Scientist: What is the target, and where does the binder sit on it?

Colleague: It is a DUF1415 domain-containing protein from Porticoccus. The site combines helices, loops and a stretch of strand, and the binder, a nanobody, meets it mainly through its CDR3 loop and framework. All structures and outcomes here are computed predictions, not experimental measurements.

Scientist: The target sequence is: MPQTRPPSHEWVTKQVKHWLETIVVGLNLCPFAKRELVKDRIRFFVSAATNEEMLVCDLEAELERLDRDPSIETTLIIHPQVLEDFFDYQQFLIWADQVLKRMGFRGVFQIASFHPDYQFLNSVEHAPGNYTNRSPYPMLHLLREDSLANAIANYPDTDKIPERNIARLESLEPEELRALFFTARQHSEAPSDN

The starting nanobody is: EVQLVESGGGLVQPGGSLRLSCAASGFTISSFYMSWVRQAPGKGLEWIGRIAKDGSTDYNPSLKSLVTISRDNSKNTLYLQMNSLRAEDTATYYCARMGLLNQGGPFEFDIWGQGTTVTVSS

A model of the two together, with the target as the first chain:
Amino acid sequence: MPQTRPPSHEWVTKQVKHWLETIVVGLNLCPFAKRELVKDRIRFFVSAATNEEMLVCDLEAELERLDRDPSIETTLIIHPQVLEDFFDYQQFLIWADQVLKRMGFRGVFQIASFHPDYQFLNSVEHAPGNYTNRSPYPMLHLLREDSLANAIANYPDTDKIPERNIARLESLEPEELRALFFTARQHSEAPSDN
Amino acid sequence: EVQLVESGGGLVQPGGSLRLSCAASGFTISSFYMSWVRQAPGKGLEWIGRIAKDGSTDYNPSLKSLVTISRDNSKNTLYLQMNSLRAEDTATYYCARMGLLNQGGPFEFDIWGQGTTVTVSS
Repeated sequence: MPQTRPPSHEWVTKQVKHWLETIVVGLNLCPFAKRELVKDRIRFFVSAATNEEMLVCDLEAELERLDRDPSIETTLIIHPQVLEDFFDYQQFLIWADQVLKRMGFRGVFQIASFHPDYQFLNSVEHAPGNYTNRSPYPMLHLLREDSLANAIANYPDTDKIPERNIARLESLEPEELRALFFTARQHSEAPSDN
Repeated sequence: EVQLVESGGGLVQPGGSLRLSCAASGFTISSFYMSWVRQAPGKGLEWIGRIAKDGSTDYNPSLKSLVTISRDNSKNTLYLQMNSLRAEDTATYYCARMGLLNQGGPFEFDIWGQGTTVTVSS
């Protein structure tokens, strides 16, 4: 019998929405995110997957849903129970790209990555720049290429977005930065955890 | 269709040189930052370097003296020149396209090649 249970999908979604509002939008890390959040066009899907094969099945299903449902601008696949190790997660991203290729979705959708322990390949673990992609849970972010291209065409100097994000995060005190970001789940409301 | 195809891998002796190619189709490589990444057997991914839209390059400091990235826009092809190869350079080498929101910054990739294997052995 398992000694712990996973947090409820409702709680997971609430934590991710809070992170999106306070970090991504609040620090202007993605200048396009506020519009999509306000329009309620972000699908938050909590995966029950406990292994990579189950996660691939969820990825395939969510890509098909995104393809057939234009009311969904973008999808966050939140997978709290698989790829908890960042290096395994990073390896999986190569497979996720092969899933896009197999389904004929390269050039249609992109997958952006988020993980509690995110570390860019040439960065040290504690570099403030890593926090642009540190989420409360491991996630796959499904983006529409056409929407992204249109947003970029209307935004000057998109190449400078990463530079500005790093400078913004470096301007925060270390304790302030850590207080804004959680890398582990909280079970403070277990009675509501269903 | 959008595709990256690496070639030029193989067996090479220590101290040797090798040039890898990455042919892109379905997009223009000069419109994206492009990278080379490698993975030694049983190890994690290691970033080698990148080439910006304007042709400027940036390298992993530990590899900078051993590698050169270049691009031929007329052939839509990315190159990795490796010199003074050692047994520890045995790996699968990938080219990868950096995502549109990560151009000029953090190394997040949206499209990967299938890889080409380099074996350095005497």

Numbering runs sequentially along each chain, with no antibody scheme. The first change is Q to L at position 103 in CDR3, where the glutamine only grazes the target's D159 and P162. Is that likely to strengthen binding?

Colleague: Yes, stronger binding is predicted, and this variant becomes the current lead. L103 rests against target C30 and makes a backbone hydrogen bond to N165. The binder's G104 gains one to target T132, while its L100 loses contact with target L148. The leucine probably helps seat this part of the loop.

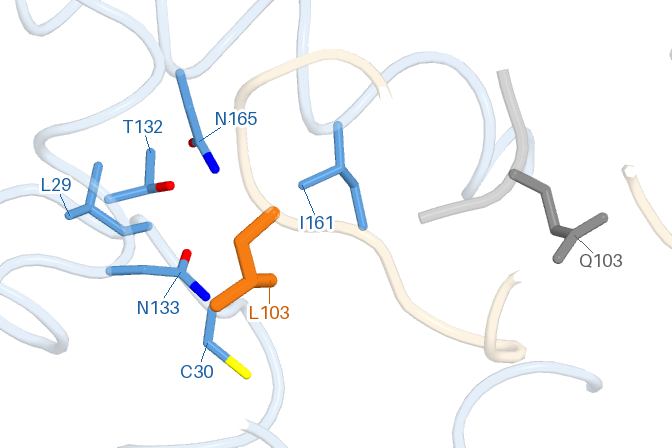
Q to L at position 103 near target C30, T132 and N165, with the old binder laid onto the new pose, the old side chain gray, the new one orange and target residues blue. The close-ups each come from a single predicted structure, whose polar contacts are dashed; the text counts only contacts that most of the models share.

Scientist: The binder's G99, also in CDR3, has no steady target contact. Would G to L at position 99 be worth keeping?

Colleague: Yes, predicted binding improves, so it joins the current lead. L99 lies against Q110 and A112 on the target's strand, and neighboring L100 now touches target Q110 and L148. The leucine seems to cover surface that glycine leaves bare.

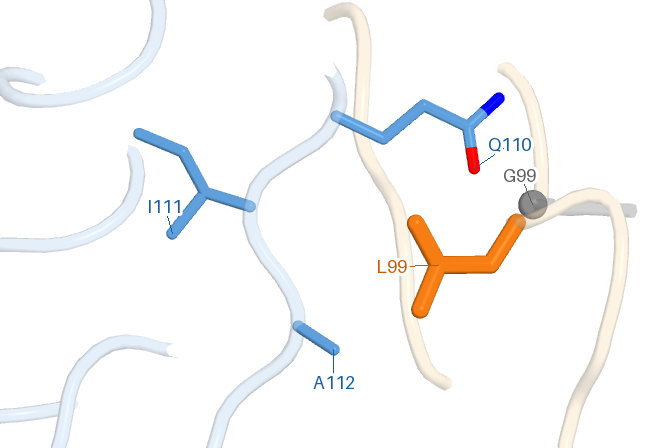
G to L at position 99, beside target Q110, I111 and A112.

Scientist: Next door, M98 also lacks a lasting contact with the target. What is the impact of M to E at position 98?

Colleague: Modelled binding is essentially unaffected, and the current lead keeps methionine. Glutamate finds no steady partner either, which probably explains why the charge matters so little.

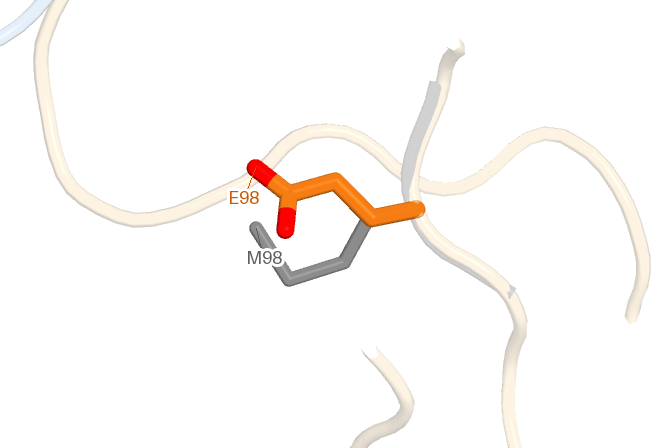
M to E at position 98, with no target residue near enough to draw.

Scientist: G105 in CDR3 brushes the target's F120, G129 and I166. Might G to K at position 105 be expected to bind more poorly?

Colleague: No, predicted binding is similar, and glycine stays. The lysine leans on target I166, but that contact apparently brings little net benefit.

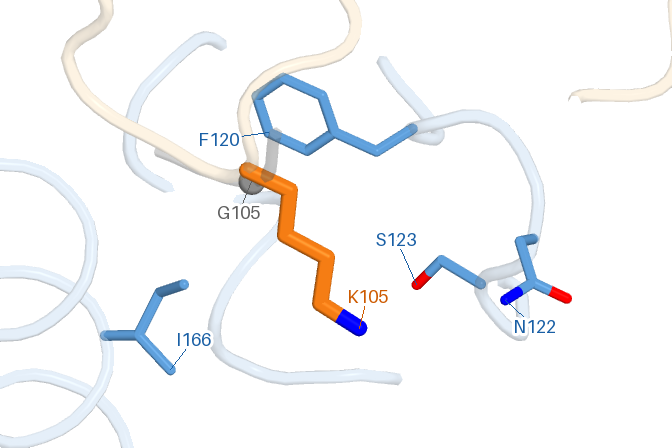
G to K at position 105, near target F120, N122 and I166.

Scientist: The binder's L99 sits against target Q110 and A112. Is L to A at position 99 likely to strengthen binding?

Colleague: No, it is predicted to weaken it, so leucine stays. Alanine hardly reaches Q110. The binder's L100 trades target Q110, L148 and A149 for I152, and framework Y94 picks up target I94. A methyl group seems too small to cover the strand and hold its neighbor in place.

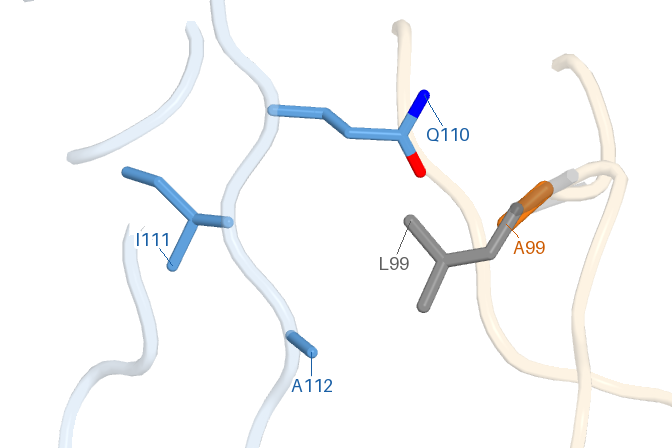
L to A at position 99, beside target Q110, I111 and A112.

Scientist: The binder's I111, at the end of CDR3, touches target R106. If I to K at position 111 were adopted, would it be worth keeping?

Colleague: No, computed binding declines. The lysine still touches R106 and adds a salt bridge to target E145, but binder L100 loses target Q110. The cost of taking a charged, flexible side chain partly out of water may outweigh the new bridge.

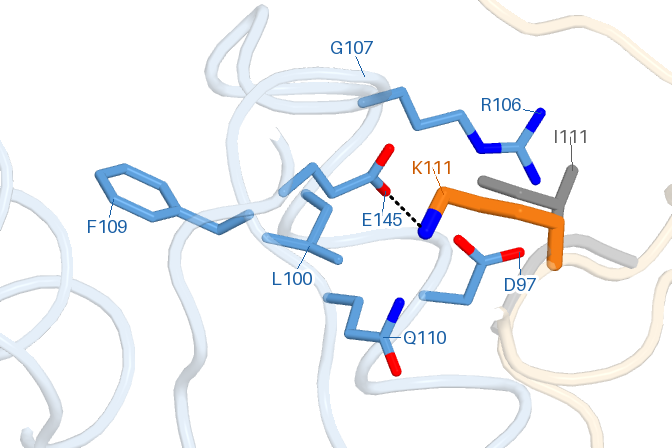
I to K at position 111, near target D97, R106 and E145.

Scientist: L101 in CDR3 nestles against F32 and L148 on the target's helices. What does L to D at position 101 do?

Colleague: Predicted binding strength falls sharply, and the change is dropped. Aspartate still meets L148 but loses F32, and binder L100 loses target A149. A carboxylate is costly to bury, and this hydrophobic patch probably offers nothing to replace the water around it.

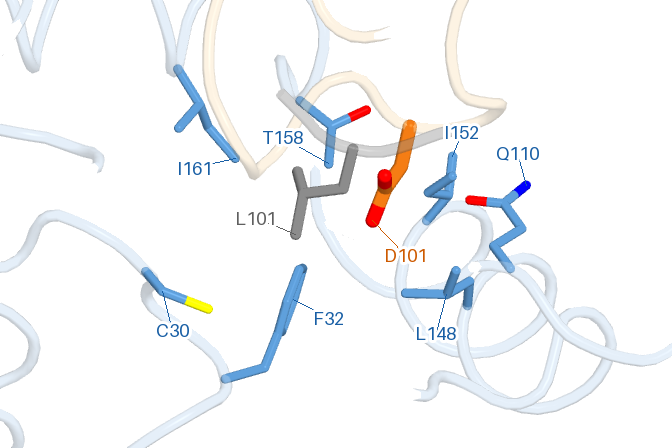
L to D at position 101, among target F32, L148 and I152.

Scientist: F107 in CDR3 lies against the target's loop residues F120 and L121. Might the variant with F to I at position 107 bind more poorly?

Colleague: Yes, poorer binding is expected, so phenylalanine remains. Isoleucine keeps L121 but loses F120. Being hydrophobic seems insufficient here, as the branched side chain lacks the ring's reach and flat face.

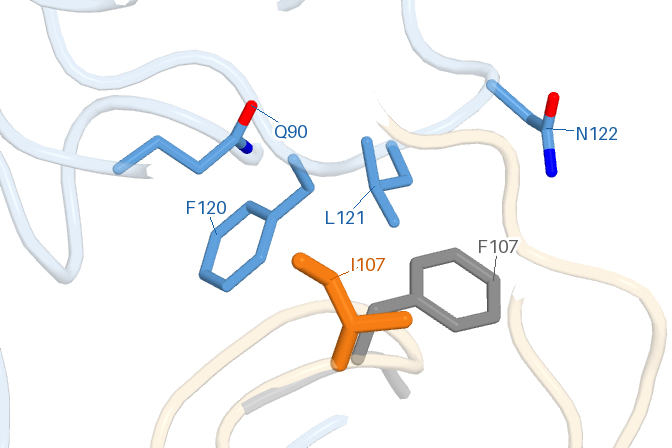
F to I at position 107, beside target F120, L121 and N122.

Scientist: The binder's L100 contacts target Q110, E145, L148 and A149. Is L to R at position 100 likely to tighten binding?

Colleague: No, the prediction is weaker binding, and leucine is retained. Arginine forms a salt bridge with E145 and touches target I152, while binder L101 gains target T158. But the leucine's contacts with Q110, L148 and A149 go, and that snug fit is probably worth more than the charge pair.

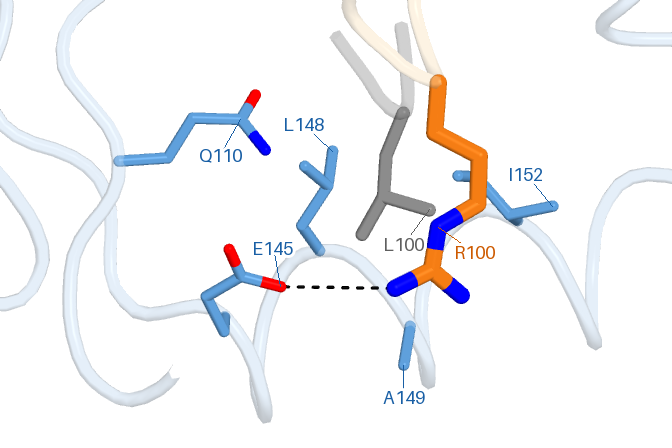
L to R at position 100, near target Q110, E145, L148 and I152.

Scientist: D110 in CDR3 touches and hydrogen-bonds to the target's Q110, and lies near its E145. Would D to S at position 110 be worth adopting?

Colleague: Yes, modelled binding improves, and the current lead now carries S110 along with L99 and L103. Serine still touches Q110, without the hydrogen bond. Binder L100 gains a backbone hydrogen bond to Q110 and loses target A149. The likely benefit is relief of repulsion between the aspartate and E145, though the new backbone bond may contribute.

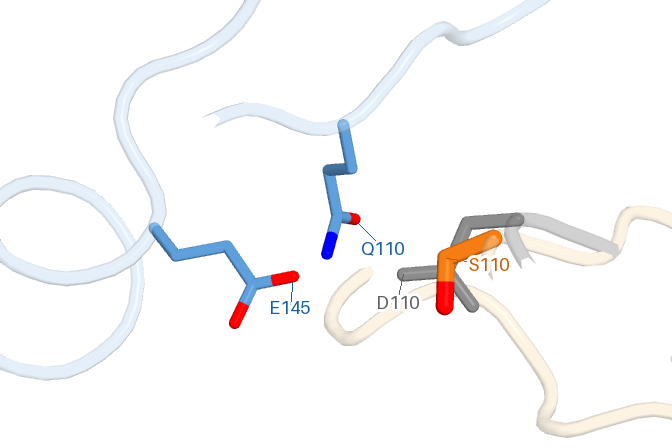
D to S at position 110, beside target Q110 and E145.

Scientist: In this lead, binder L101 still meets target F32 and L148. What is the effect of L to G at position 101?

Colleague: Computed binding strength decreases, so leucine stays. Glycine only skims target I152 and T158. Binder L103 picks up F32, and L100 trades target Q110 for A149, while the binder's Y33 and N60 lose their respective contact with target D159 and hydrogen bond to N122. Since no charge is introduced, this suggests that the leucine's hydrophobic bulk matters in itself.

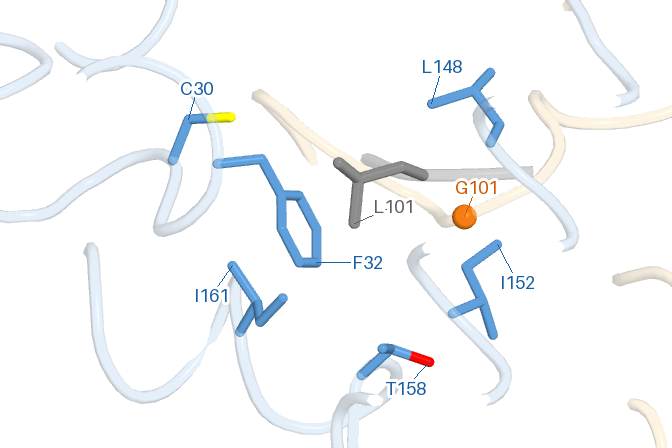
L to G at position 101, among target F32, L148, I152 and T158.

Scientist: R97, at the base of CDR3, has a salt bridge to target E145. Is R to S at position 97 likely to strengthen binding?

Colleague: No, it is expected to weaken it, and arginine is kept. Serine has no steady target contact, and binder S110 slips away from target Q110. This existing bridge appears useful, even though the variants that add bridges to E145 fare worse.

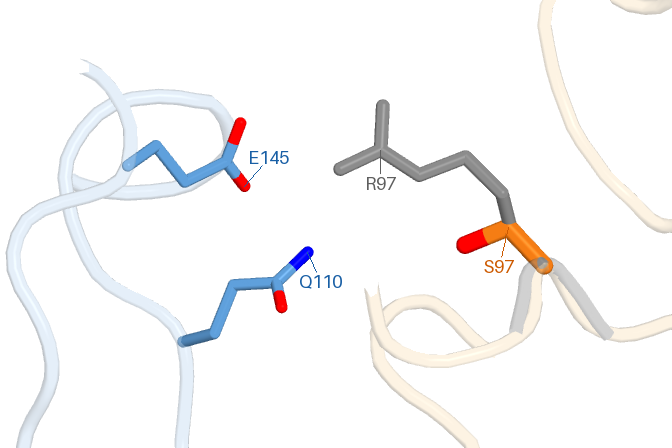
R to S at position 97, near target Q110 and E145.

Scientist: The binder's G104 makes a backbone hydrogen bond to target T132. Would G to E at position 104 be worth keeping?

Colleague: No, predicted binding declines. Glutamate keeps that bond and touches target F114. Binder L101 gains target I152 and T158, and F107 gains target N122, but the binder's Y33, N60 and L100 lose interactions with target D159, N122 and Q110, respectively. Fitting a charged side chain beside F114 may be costly and may shift the whole binder.

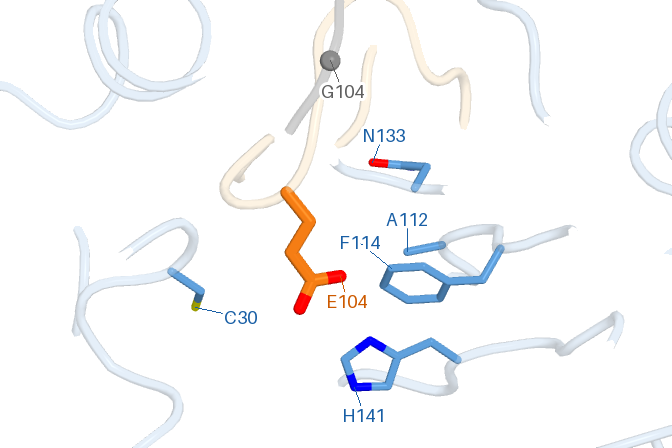
G to E at position 104 near target C30, F114 and N133, with the old binder laid onto the new pose.

Scientist: Binder G105 now lightly touches target F120, P162 and I166. How does G to Q at position 105 affect binding?

Colleague: Its predicted strength is about the same, so the current lead stands. Glutamine settles against P162 and I166, and binder P106 gains target L121. Those contacts may only repay the cost of ordering a flexible side chain.

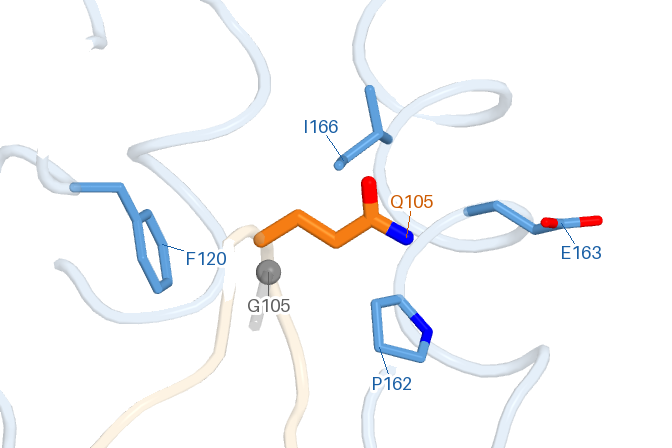
G to Q at position 105, near target F120, P162 and I166.

Scientist: Starting from that same loosely touching glycine, might G to P at position 105 bind more poorly?

Colleague: No, similar binding is expected, and glycine again stays. Proline contacts target F120, G129 and I166, and binder L101 reaches target T158. The position seems tolerant of very different residues, and the contacts alone don't explain why nothing is gained.

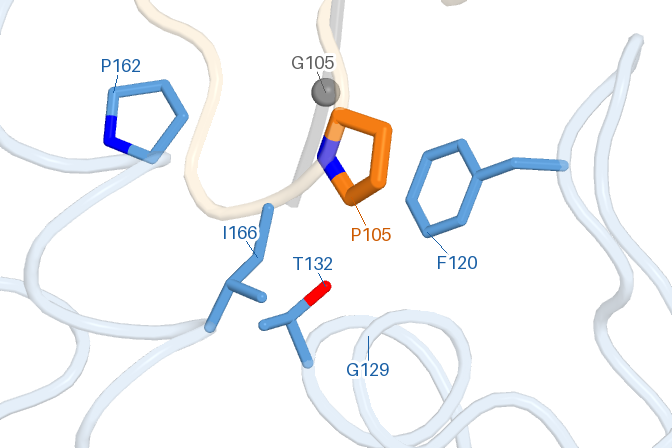
G to P at position 105, near target F120, G129 and I166.

Scientist: Binder L99 still covers target Q110 and A112. With serine now at binder position 110, is L to G at position 99 likely to help?

Colleague: No, going back to glycine weakens modelled binding, so leucine remains. Glycine scarcely meets Q110, and binder E108 loses a hydrogen bond to target S113. As with alanine, the likely problem is too little side chain against the strand.

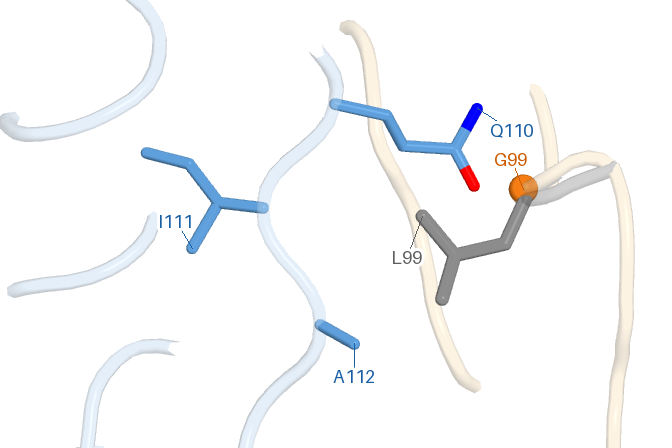
L to G at position 99, beside target Q110, I111 and A112.

Scientist: E108 in CDR3 hydrogen-bonds to the backbone and side chain of target S113, and to N133. Would E to H at position 108 be worth adopting?

Colleague: No, computed binding declines. Histidine touches and hydrogen-bonds to target Y118 instead, giving up S113 and N133. A carboxylate can accept hydrogen bonds from several directions, an arrangement the histidine ring probably cannot reproduce.

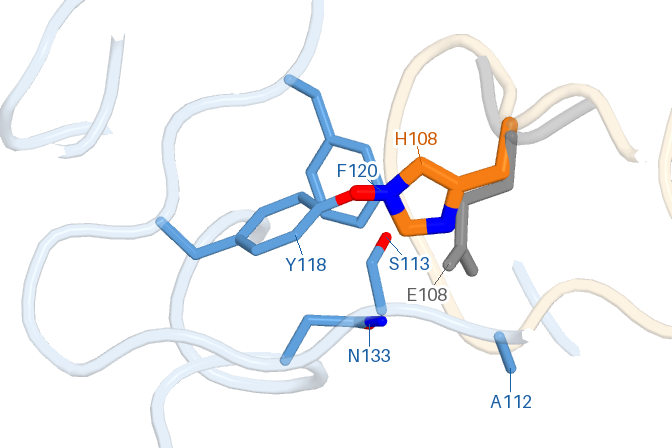
E to H at position 108, near target S113, Y118 and N133.

Scientist: Which design comes out best overall?

Colleague: The one combining Q to L at position 103, G to L at position 99 and D to S at position 110. It is predicted to bind far better than the start, and its interface is modelled with confidence.

Its sequence is: EVQLVESGGGLVQPGGSLRLSCAASGFTISSFYMSWVRQAPGKGLEWIGRIAKDGSTDYNPSLKSLVTISRDNSKNTLYLQMNSLRAEDTATYYCARMLLLNLGGPFEFSIWGQGTTVTVSS

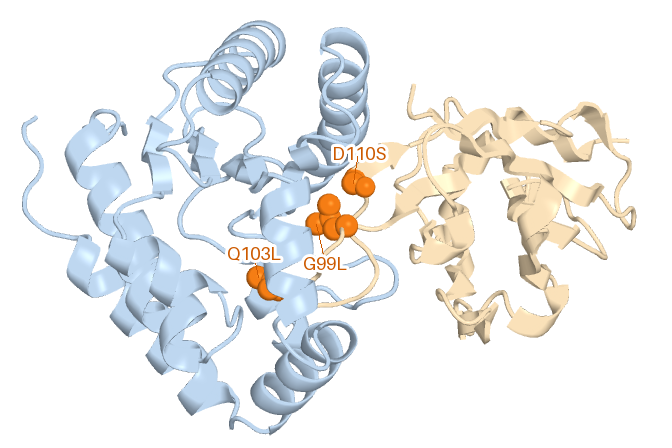
The whole final complex, with the target pale blue, the binder pale orange and the side chains that differ from the start as orange spheres.

Scientist: So what does this target want from a binder?

Colleague: The predictions favor a CDR3 with substantial hydrophobic side chains: leucine at 99 against target Q110 and A112, at 100 against Q110 and L148, at 101 against F32 and L148, and at 103 against C30 and F114, plus an aromatic ring at 107 against F120 and L121. Among polar residues, they favor arginine at 97 for target E145, glutamate at 108 for target S113 and N133, and a small, neutral serine at 110. The binder's framework, including L45, W47 and W112, also contacts the target, though no variant tests its contribution.

Binder positions 98 and 105 tolerate the changes tried without benefiting. The predictions argue against shrinking 99 or 101, placing negative charge at 101, 104 or 110, and giving up the hydrophobic residues at 100 or 111 for an extra salt bridge.